The target was an ABM domain-containing protein from the yeast Clavispora lusitaniae, possibly one domain of a longer protein. The site spanned a helix, the loop and strand following it, and neighbouring residues brought close by the fold. The binder was an antibody Fv, numbered here sequentially along each chain.

Target sequence: MPPFTPYYAVVFVSKMNDLSDEDAKEYEELATRMSDLATTQSGYLGVDSVRDESKKGITVSYWADLDSIRHWKLNSDHTMARNQRARFYSYCSTKITKVERAYDFSN

Starting design: VH: EVQLLESGGGLVQPGGSLRLSCAASGFTFIVLLEMWVRQAPGKGLEWVSGILVFTGKTVYADSVKGRFTISRDNSKNTLYLQMNSLRAEDTAVYYCAYVVYDKEKKDNIEIWGQGTMVTVSS VL: DIQMTQSPSTLSASVGDRVTITCRASQSVYDVLAWYQQKPGKAPKLLIYKASNLESGVPSRFSGSGSGTEFTLTISSLQPDDFATYYCQQSLLPRTFGQGTKVEIK

The predicted pose of the binder on its target:
């Protein structure tokens, strides 16, 4: 087995506001733009994301190193989106974690 | 340095199948995306398929969906393209290409193979 | 799939000429556009990524501009080594190429 190469996971937990139809549409457009742009960033590995019916969401993005995370955080489009957080979320948090071991199963 | 070498091309009849391989050597990069690009003789480039290495997610061009399957073998560091129900319009040189993250440059770079010829003809 | 349309399809030029090639996307691809050079019998070579960033080792006479749906590759002073076919590619997934522009000697 090849040795494990550490990578990073950014854990974003949020609760959405009750949005008007207009704000919900703008959120979907912004979320799509952020998702598309993130996939093109240096060092981006992937993402897992869910949101339940209570409007609680968890997004985990995976990155090769801390430099790639910092570069994305400083991206001008990402900064603009982050400045709108209170408009769409009643709560959100971000944790930057190092993945030191991983175990996967699939059929 | 990472080098890519395609193999498995050849002559095949319409309706037939062929499996292409792309062997990678040199292991100083984190591989993000592995893909196949083809070029029919005298024609332009056409992106065929890709696999996102971290998640295993596969993506296909509309022209090959349902007929081609991209896969990888992590233990052999090899990318595959299984081509079924081949048609004359699938005749092309097939390139493999990797998008990798270079930690020294802190940026992605692309690495291309030299191509393998697939001819679909009676 | 996002369609990419290049113009012109063929361009005749002399050494020293300024060459401009354009690429139009069927929908916004933000700045996620690359330019490739290809010579006969060779794999494509990346010149420009993210619309305007020059790949390592590419001469500074190459430049790219644009965003959204319209993009331009410029060669400021054509050199003998620049006679080739050029492709734009939007690099979202699935990626798609333009049909190519062949730059020929006049």
């Amino acid at each position: 087995m090849p040795p494990f190469t550490p990578y990073y996971a950014v854990v974003f937990v949020s609760k959405m506001n009750d949005l008007s139809d207009e704000d919900a549409k703008e959120y979907e457009e912004l979320a799509t733009r952020m998702s598309d742009l993130a996939t093109t960033q240096s060092g981006y590995l992937g993402v897992d994301s869910v949101r339940d019916e209570s409007k609680k969401g968890i997004t985990v993005s995976y990155w090769a190193d801390l430099d790639s995370i910092r570069h994305w955080k400083l991206n001008s489009d990402h900064t603009m989106a982050r400045n709108q957080r209170a408009r769409f979320y009643s709560y959100c948090s971000t944790k930057i974690t190092k993945v030191e071991r991983a175990y996967d199963f699939s059929n | 340095e990472v080098q890519l070498l395609e193999s498995g091309g050849g002559l095949v009849q319409p309706g037939g199948s062929l499996r292409l391989s792309c062997a990678a050597s040199g292991f100083t990069f984190i591989v993000l995306l592995e893909m196949w690009v083809r070029q029919a003789p005298g024609k332009g480039l056409e992106w065929v398929s890709g696999i996102l290495v971290f998640t295993g997610k596969t993506v296909y061009a509309d022209s090959v969906k349902g007929r081609f399957t991209i896969s990888r073998d992590n233990s052999k560091n090899t990318l595959y393209l299984q081509m079924n129900s081949l048609r004359a319009e699938d005749t092309a040189v097939y390139y493999c290409a990797y998008v990798v993250y270079d930690k020294e440059k802190k940026d992605n770079i692309e690495i291309w193979g030299q191509g393998t010829m697939v001819t679909v003809s009676s | 799939d996002i369609q990419m349309t290049q113009s012109p399809s063929t361009l005749s030029a002399s050494v020293g000429d300024r060459v401009t090639i354009t690429c139009r996307a069927s929908q916004s691809v933000y700045d996620v556009l690359a330019w490739y050079q290809q010579k006969p019998g060779k794999a494509p070579k990346l010149l420009i990524y993210k619309a305007s960033n020059l790949e390592s080792g590419v001469p500074s006479r190459f430049s790219g501009s644009g965003s959204g749906t319209e993009f331009t590759l410029t060669i400021s002073s054509l050199q003998p080594d620049d006679f080739a076919t050029y492709y734009c590619q939007q690099s979202l997934l699935p990626r798609t190429f333009g049909q190519g522009t062949k730059v020929e000697i006049k």

At the start, heavy-chain Phe54 in CDR-H2 lay against the target's Tyr7, Leu45 and Tyr62. CDR-H3 covered the target's Ser42, Gly43, Ala64, Asp65 and Asp67, while the light chain met the helix from Arg33 to Thr40. Every structure and binding effect described here was computed, and none was measured.

According to the prediction, heavy-chain F54L+N108Q bound far worse than the starting design. The variant could not be placed reliably on the target, so its contacts were unknown. It had given up both the aromatic ring at 54 and Asn108 in CDR-H3, which rested on the target's Ser42 and hydrogen-bonded to the Gly43 backbone. Either change could have been responsible.

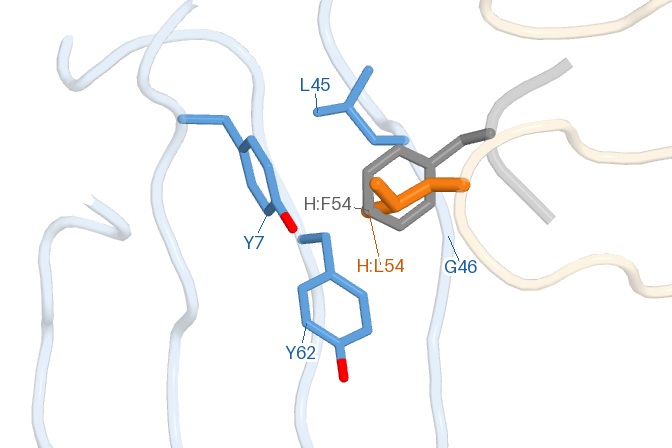
Heavy-chain F54L near Tyr7, Leu45, Gly46 and Tyr62, with the old side chain gray, the new one orange and the target's residues blue. The close-ups each come from a single predicted structure, whose polar contacts are dashed; the text follows the consensus of the predictions, so the two can differ.

As far as predicted binding went, heavy-chain N108S + light-chain V32G was highly detrimental. Again no trustworthy complex emerged. Serine may have been too short to reach the target's Gly43 backbone, and glycine removed the CDR-L1 side chain that had leaned on the target's Thr40.

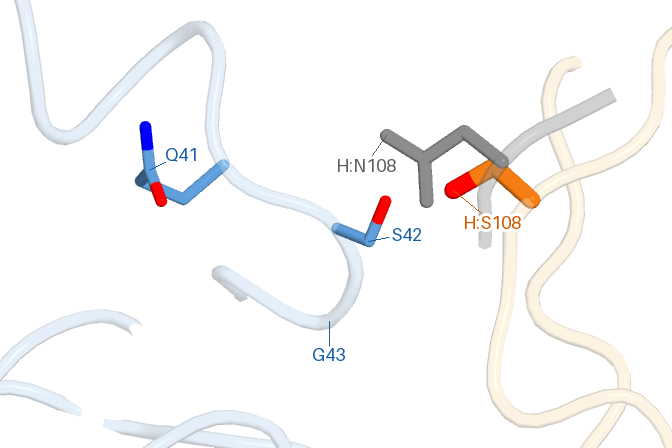
Heavy-chain N108S near the target's Gln41, Ser42 and Gly43.

When introduced into this binder, heavy-chain T55S+N108D + light-chain K50R impaired modelled binding. Asp108, shaped much like asparagine, kept a hydrogen bond to the target's Gly43 backbone but lost the packing on Ser42. Heavy-chain Ser55 gave up a faint contact with the target's Gly46. In CDR-L2, Arg50 grazed only the target's Thr40, where lysine had also brushed Gln41 and Ser42. These small losses may have added up.

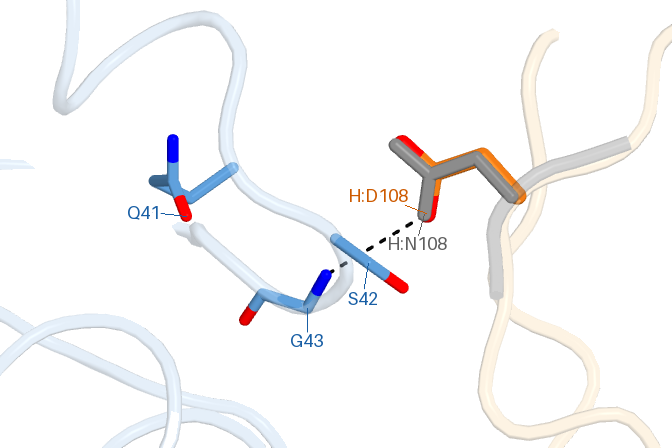
Heavy-chain N108D beside the target's Gln41, Ser42 and Gly43.

The heavy-chain F54Y+N108T variant was predicted to bind far worse than the running best, still the starting design. Its position on the target was too uncertain to read. Tyrosine added a hydroxyl at a largely hydrophobic patch, and threonine replaced the amide that had reached the target's backbone, so both were plausible culprits.

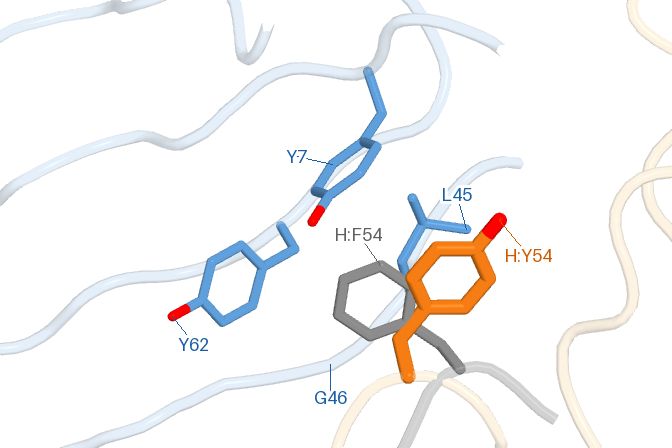
Heavy-chain F54Y near the target's Tyr7, Leu45, Gly46 and Tyr62.

For computed binding, heavy-chain F54W+Y101L was detrimental. Trp54 still met the target's Tyr7 and Leu45 but no longer Tyr62. In CDR-H3, Tyr101 had covered the target's Ser42, Gly43, Ala64 and Asp65 and hydrogen-bonded to Asp65, whereas leucine retained only Gly43. Heavy-chain Ile30 and Leu32 gained packing on the target's Ala64 and Gly43, respectively, evidently too little to compensate.

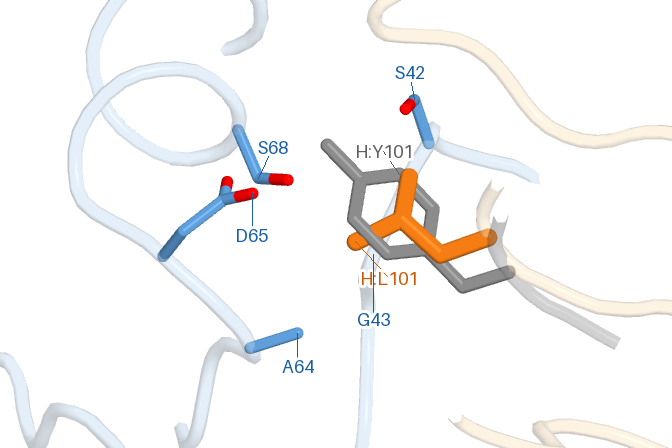
Heavy-chain Y101L with the target's Ser42, Gly43, Ala64, Asp65 and Ser68.

Introducing heavy-chain N108T + light-chain L92I severely impaired predicted binding. No dependable bound arrangement was found. Leu92 in CDR-L3 had rested on the target's Asp36, and isoleucine might have fitted there less well. However, every variant so far without a reliable placement had lost heavy-chain Asn108, which made that loss the stronger suspect.

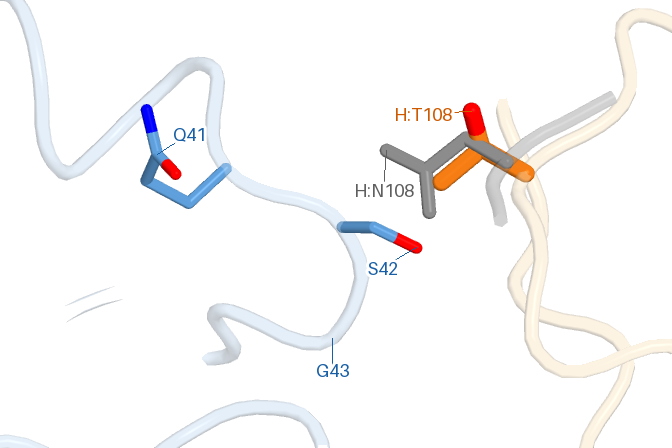
Heavy-chain N108T near the target's Gln41, Ser42 and Gly43.

According to the prediction, heavy-chain L32I + light-chain V32L bound better than the running best. Light-chain Leu32 sat against the target's Thr40 as valine had, perhaps filling the space more fully with its extra carbon. In CDR-H1, Ile32 kept faint contacts with the target's Tyr44 and Leu45 and dropped one with Gly43. The contacts alone did not explain the gain. Both substitutions were carried forward.

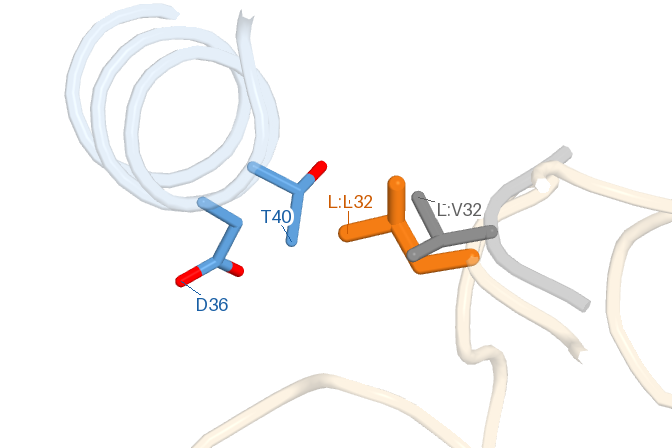
Light-chain V32L beside the target's Asp36 and Thr40.

In terms of modelled binding, heavy-chain I32L+K106Q was about neutral. Restoring leucine left the faint contacts at 32 unchanged. In CDR-H3, Lys106 had formed a salt bridge with the target's Asp67 and a backbone hydrogen bond to Ser42. Glutamine instead hydrogen-bonded to Asp67 and lay against it and His71. The salt bridge therefore seemed replaceable, unless the substitutions offset each other. The running best was unchanged.

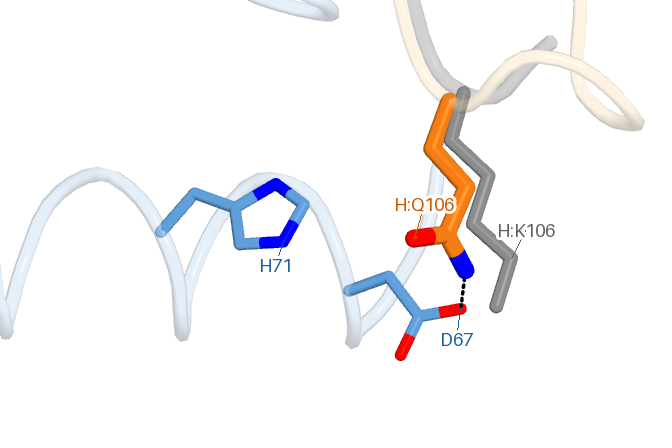
Heavy-chain K106Q with the target's Asp67 and His71.

When introduced into the running best, heavy-chain L52W+K106Q + light-chain S91H improved predicted binding. Leu52 in CDR-H2 had made no lasting contact, but the broad tryptophan ring reached the target's Thr39 and Tyr44. Gln106 again traded the salt bridge for a hydrogen bond to Asp67, and His91 in CDR-L3 only skimmed the target's Thr40, as serine had. The tryptophan was the likeliest contributor, though it was not tested alone. All three were kept.

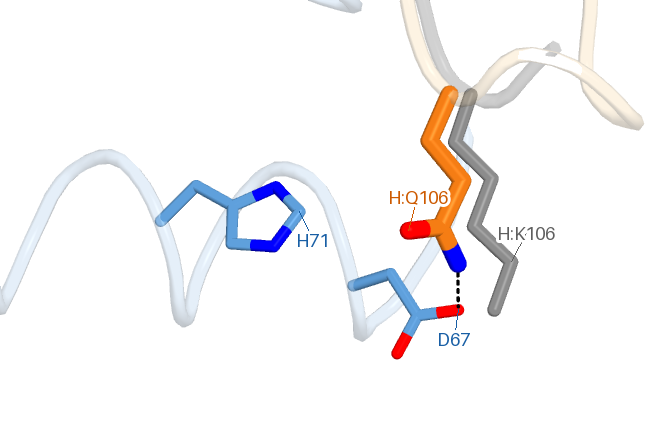
Heavy-chain K106Q beside the target's Asp67 and His71.

The heavy-chain F54I variant was computed to bind better than the running best. Isoleucine met the same target residues as phenylalanine: Tyr7, Leu45 and Tyr62. Nearby, heavy-chain Ile30 gained packing on the target's Thr5, Leu45 and Ala64, suggesting that the compact, branched side chain let the loops settle closer. That apparently outweighed the packing lost by heavy-chain Gln106 on the target's Asp67 and His71 and by light-chain Leu32 on its Leu37. The variant became the running best.

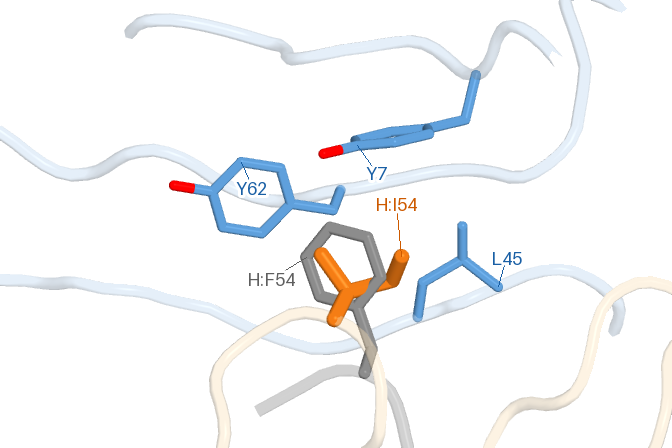
Heavy-chain F54I against the target's Tyr7, Leu45 and Tyr62.

As far as predicted binding went, heavy-chain Y101S was strongly detrimental. Serine merely grazed the target's Gly43 and Ala64, losing the ring's broad coverage and the hydrogen bond to Asp65. Elsewhere, heavy-chain Lys57 lost its salt bridge to the target's Asp48, and Gln106 swapped its bond to Asp67 for a backbone bond to Ser42. This single substitution showed the value of Tyr101, which probably combined the bulk to cover the loops with the reach to bond to Asp65.

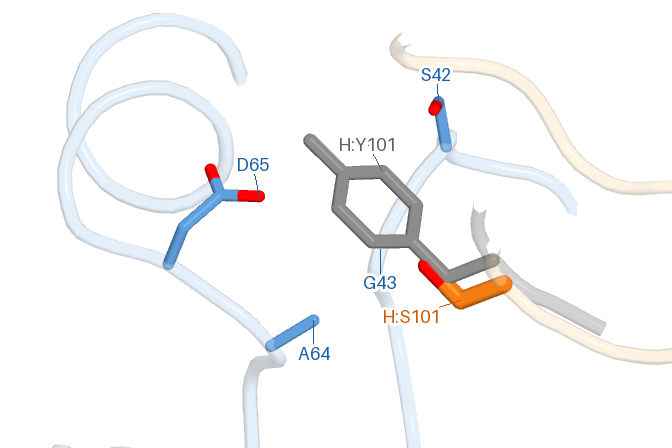
Heavy-chain Y101S with the target's Ser42, Gly43, Ala64 and Asp65.

Introducing heavy-chain Q106Y + light-chain Y30G greatly weakened modelled binding. Tyr106 gave up the bond to the target's Asp67 but lay against Ser42, Ser68 and His71, hydrogen-bonding to the last. In CDR-L1, Tyr30 had stretched across the target's Arg33, Asp36 and Leu37 and hydrogen-bonded to Asp36, and glycine held none of this. Heavy-chain Trp52 also left the target's Gly46, and light-chain Leu93 left its Thr39. The lost grip on the helix was the likelier cause.

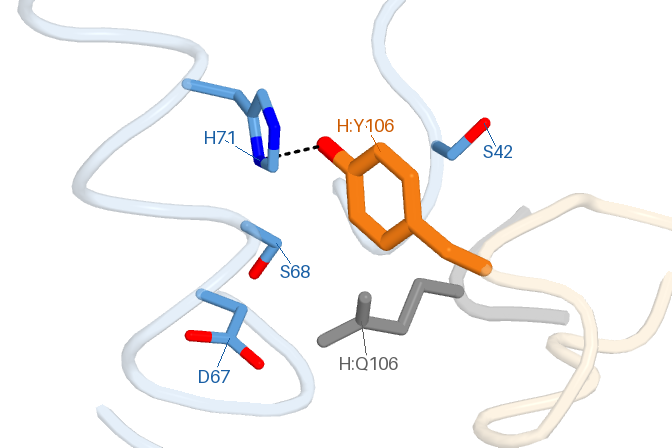
Heavy-chain Q106Y with the target's Ser42, Asp67, Ser68 and His71.

According to the prediction, heavy-chain T55H + light-chain Y30N+L32I bound far worse than the running best. His55 kept threonine's contacts with the target's Gly46 and Tyr62 and added packing and a backbone hydrogen bond at Val47. Light-chain Ile32 reached the target's Asp36 and Leu37 as well as Thr40. But Asn30 retained only Leu37, and heavy-chain Trp52 slipped off the target's Thr39 and Gly46. The new contacts apparently could not replace those lost.

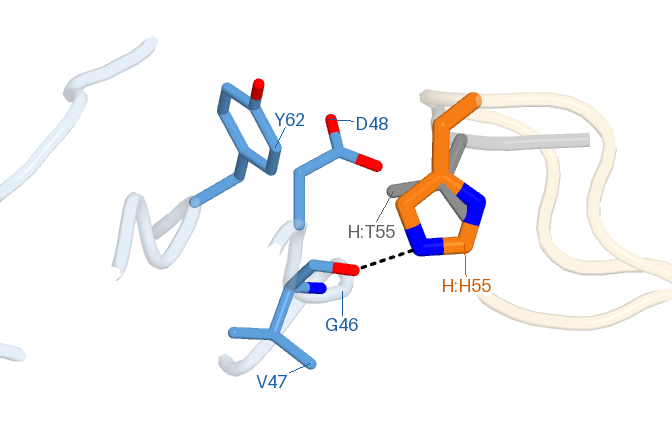
Heavy-chain T55H with the target's Gly46, Val47, Asp48 and Tyr62.

For computed binding, heavy-chain I30L+N108R + light-chain K50R was detrimental. Leu30 exchanged the target's Thr5 for Tyr7, and Arg50 sat more loosely on Thr40 than lysine had. Arg108 bonded to the target's backbone at Ser42 and Tyr44 instead of Gly43. Despite gains elsewhere, including a hydrogen bond from heavy-chain Asn74 to the target's Asp104, the Lys57 salt bridge went, as did Trp52's packing on Thr39 and Tyr101's on Asp65. The long arginine at 108 may have shifted the fit.

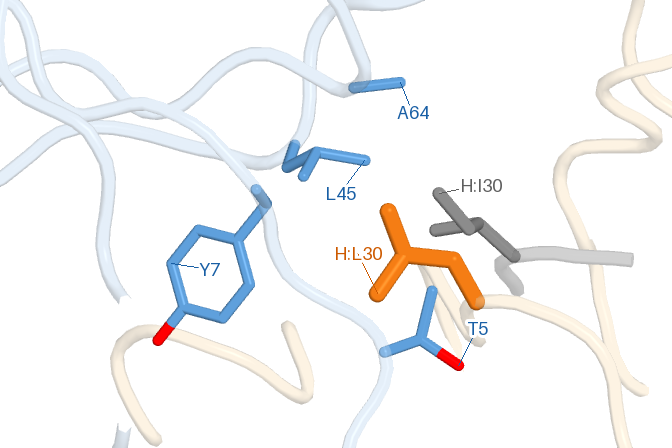
Heavy-chain I30L with the target's Thr5, Tyr7, Leu45 and Ala64.

When introduced into this binder, heavy-chain I30V+I54T had little effect on predicted binding. Threonine, branched at its beta carbon like isoleucine, still met the target's Tyr7, Leu45 and Tyr62, hinting that shape mattered more there than a wholly nonpolar side chain. The shorter Val30 kept Leu45 but lost Thr5 and Ala64 at no evident cost. Neither substitution was adopted.

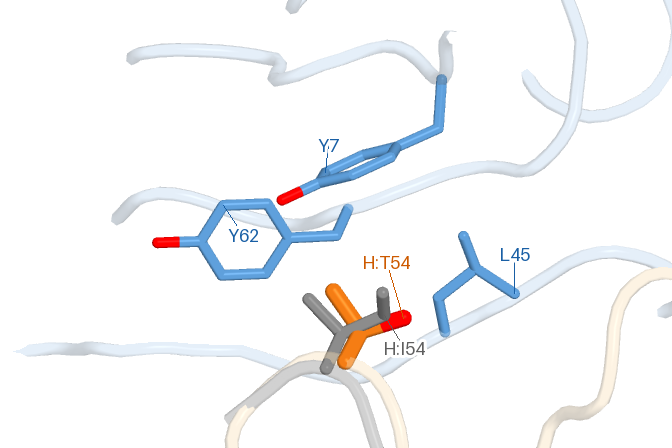
Heavy-chain I54T against the target's Tyr7, Leu45 and Tyr62.

The heavy-chain I30L + light-chain L32H+K50N variant was predicted to bind far worse than the running best. Leu30 kept isoleucine's partners, and the more visible changes centred on the target's Thr40. His32 stayed against it and added a hydrogen bond, while Asn50 lost touch with the target. Polar groups may have suited this spot less than leucine and the long hydrocarbon stem of lysine, though the substitutions could not be separated.

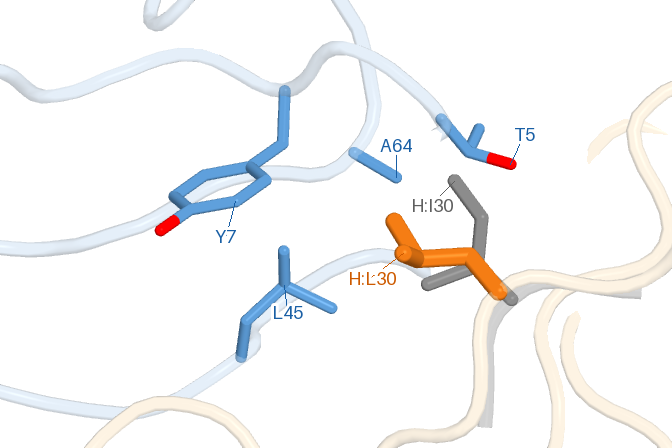
Heavy-chain I30L beside the target's Thr5, Tyr7, Leu45 and Ala64.

As far as modelled binding went, light-chain Y30V+L32I was detrimental. Ile32 stayed on the target's Thr40, but Val30 kept none of tyrosine's hold on Arg33, Asp36 and Leu37. Heavy-chain Trp52 lost the target's Gly46 and light-chain Leu93 its Thr39, although both losses had also occurred in the neutral I30V+I54T variant. That pointed to the missing tyrosine as the main cost.

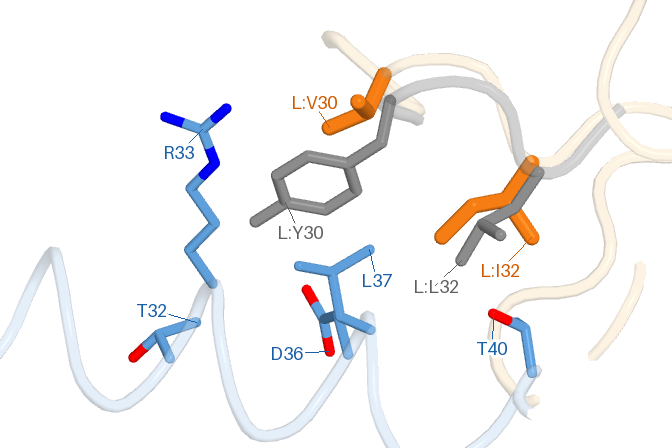
Light-chain Y30V+L32I with the target's Thr32, Arg33, Asp36, Leu37 and Thr40.

The best design overall carried heavy-chain L32I+L52W+F54I+K106Q and light-chain V32L+S91H. It was predicted to bind far better than the start, with a confidently modelled interface.

Final design: VH: EVQLLESGGGLVQPGGSLRLSCAASGFTFIVILEMWVRQAPGKGLEWVSGIWVITGKTVYADSVKGRFTISRDNSKNTLYLQMNSLRAEDTAVYYCAYVVYDKEKQDNIEIWGQGTMVTVSS VL: DIQMTQSPSTLSASVGDRVTITCRASQSVYDLLAWYQQKPGKAPKLLIYKASNLESGVPSRFSGSGSGTEFTLTISSLQPDDFATYYCQQHLLPRTFGQGTKVEIK

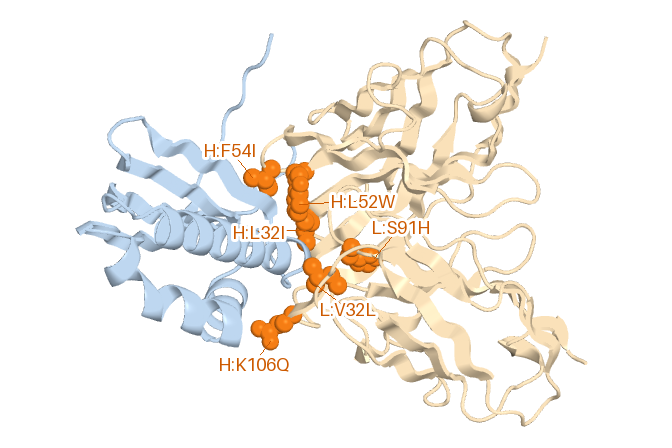
The whole final complex, with the target pale blue, the binder pale orange and the side chains that differ from the start as orange spheres.

The predictions favored a tyrosine at each of two anchor points: heavy-chain 101, covering the target's loops and bonding to Asp65, and light-chain 30, lying along the helix and bonding to Asp36. They also favored asparagine at heavy-chain 108, against the target's Ser42 and Gly43. Every variant that replaced one of these three fared worse, though only Tyr101 was tested alone.

Around the target's Leu45, the predictions favored a compact, beta-branched side chain at heavy-chain 54, supported by an aliphatic residue at 30 and a broad tryptophan at 52, with Lys57 pairing with the target's Asp48. At the target's Thr40, they favored light-chain Leu32 and Lys50. Heavy-chain 106 could meet Asp67 with either lysine or glutamine. The changes to avoid were shrinking the tyrosines, replacing Asn108, putting a larger ring at 54, and adding hydrogen bonds at the expense of existing packing.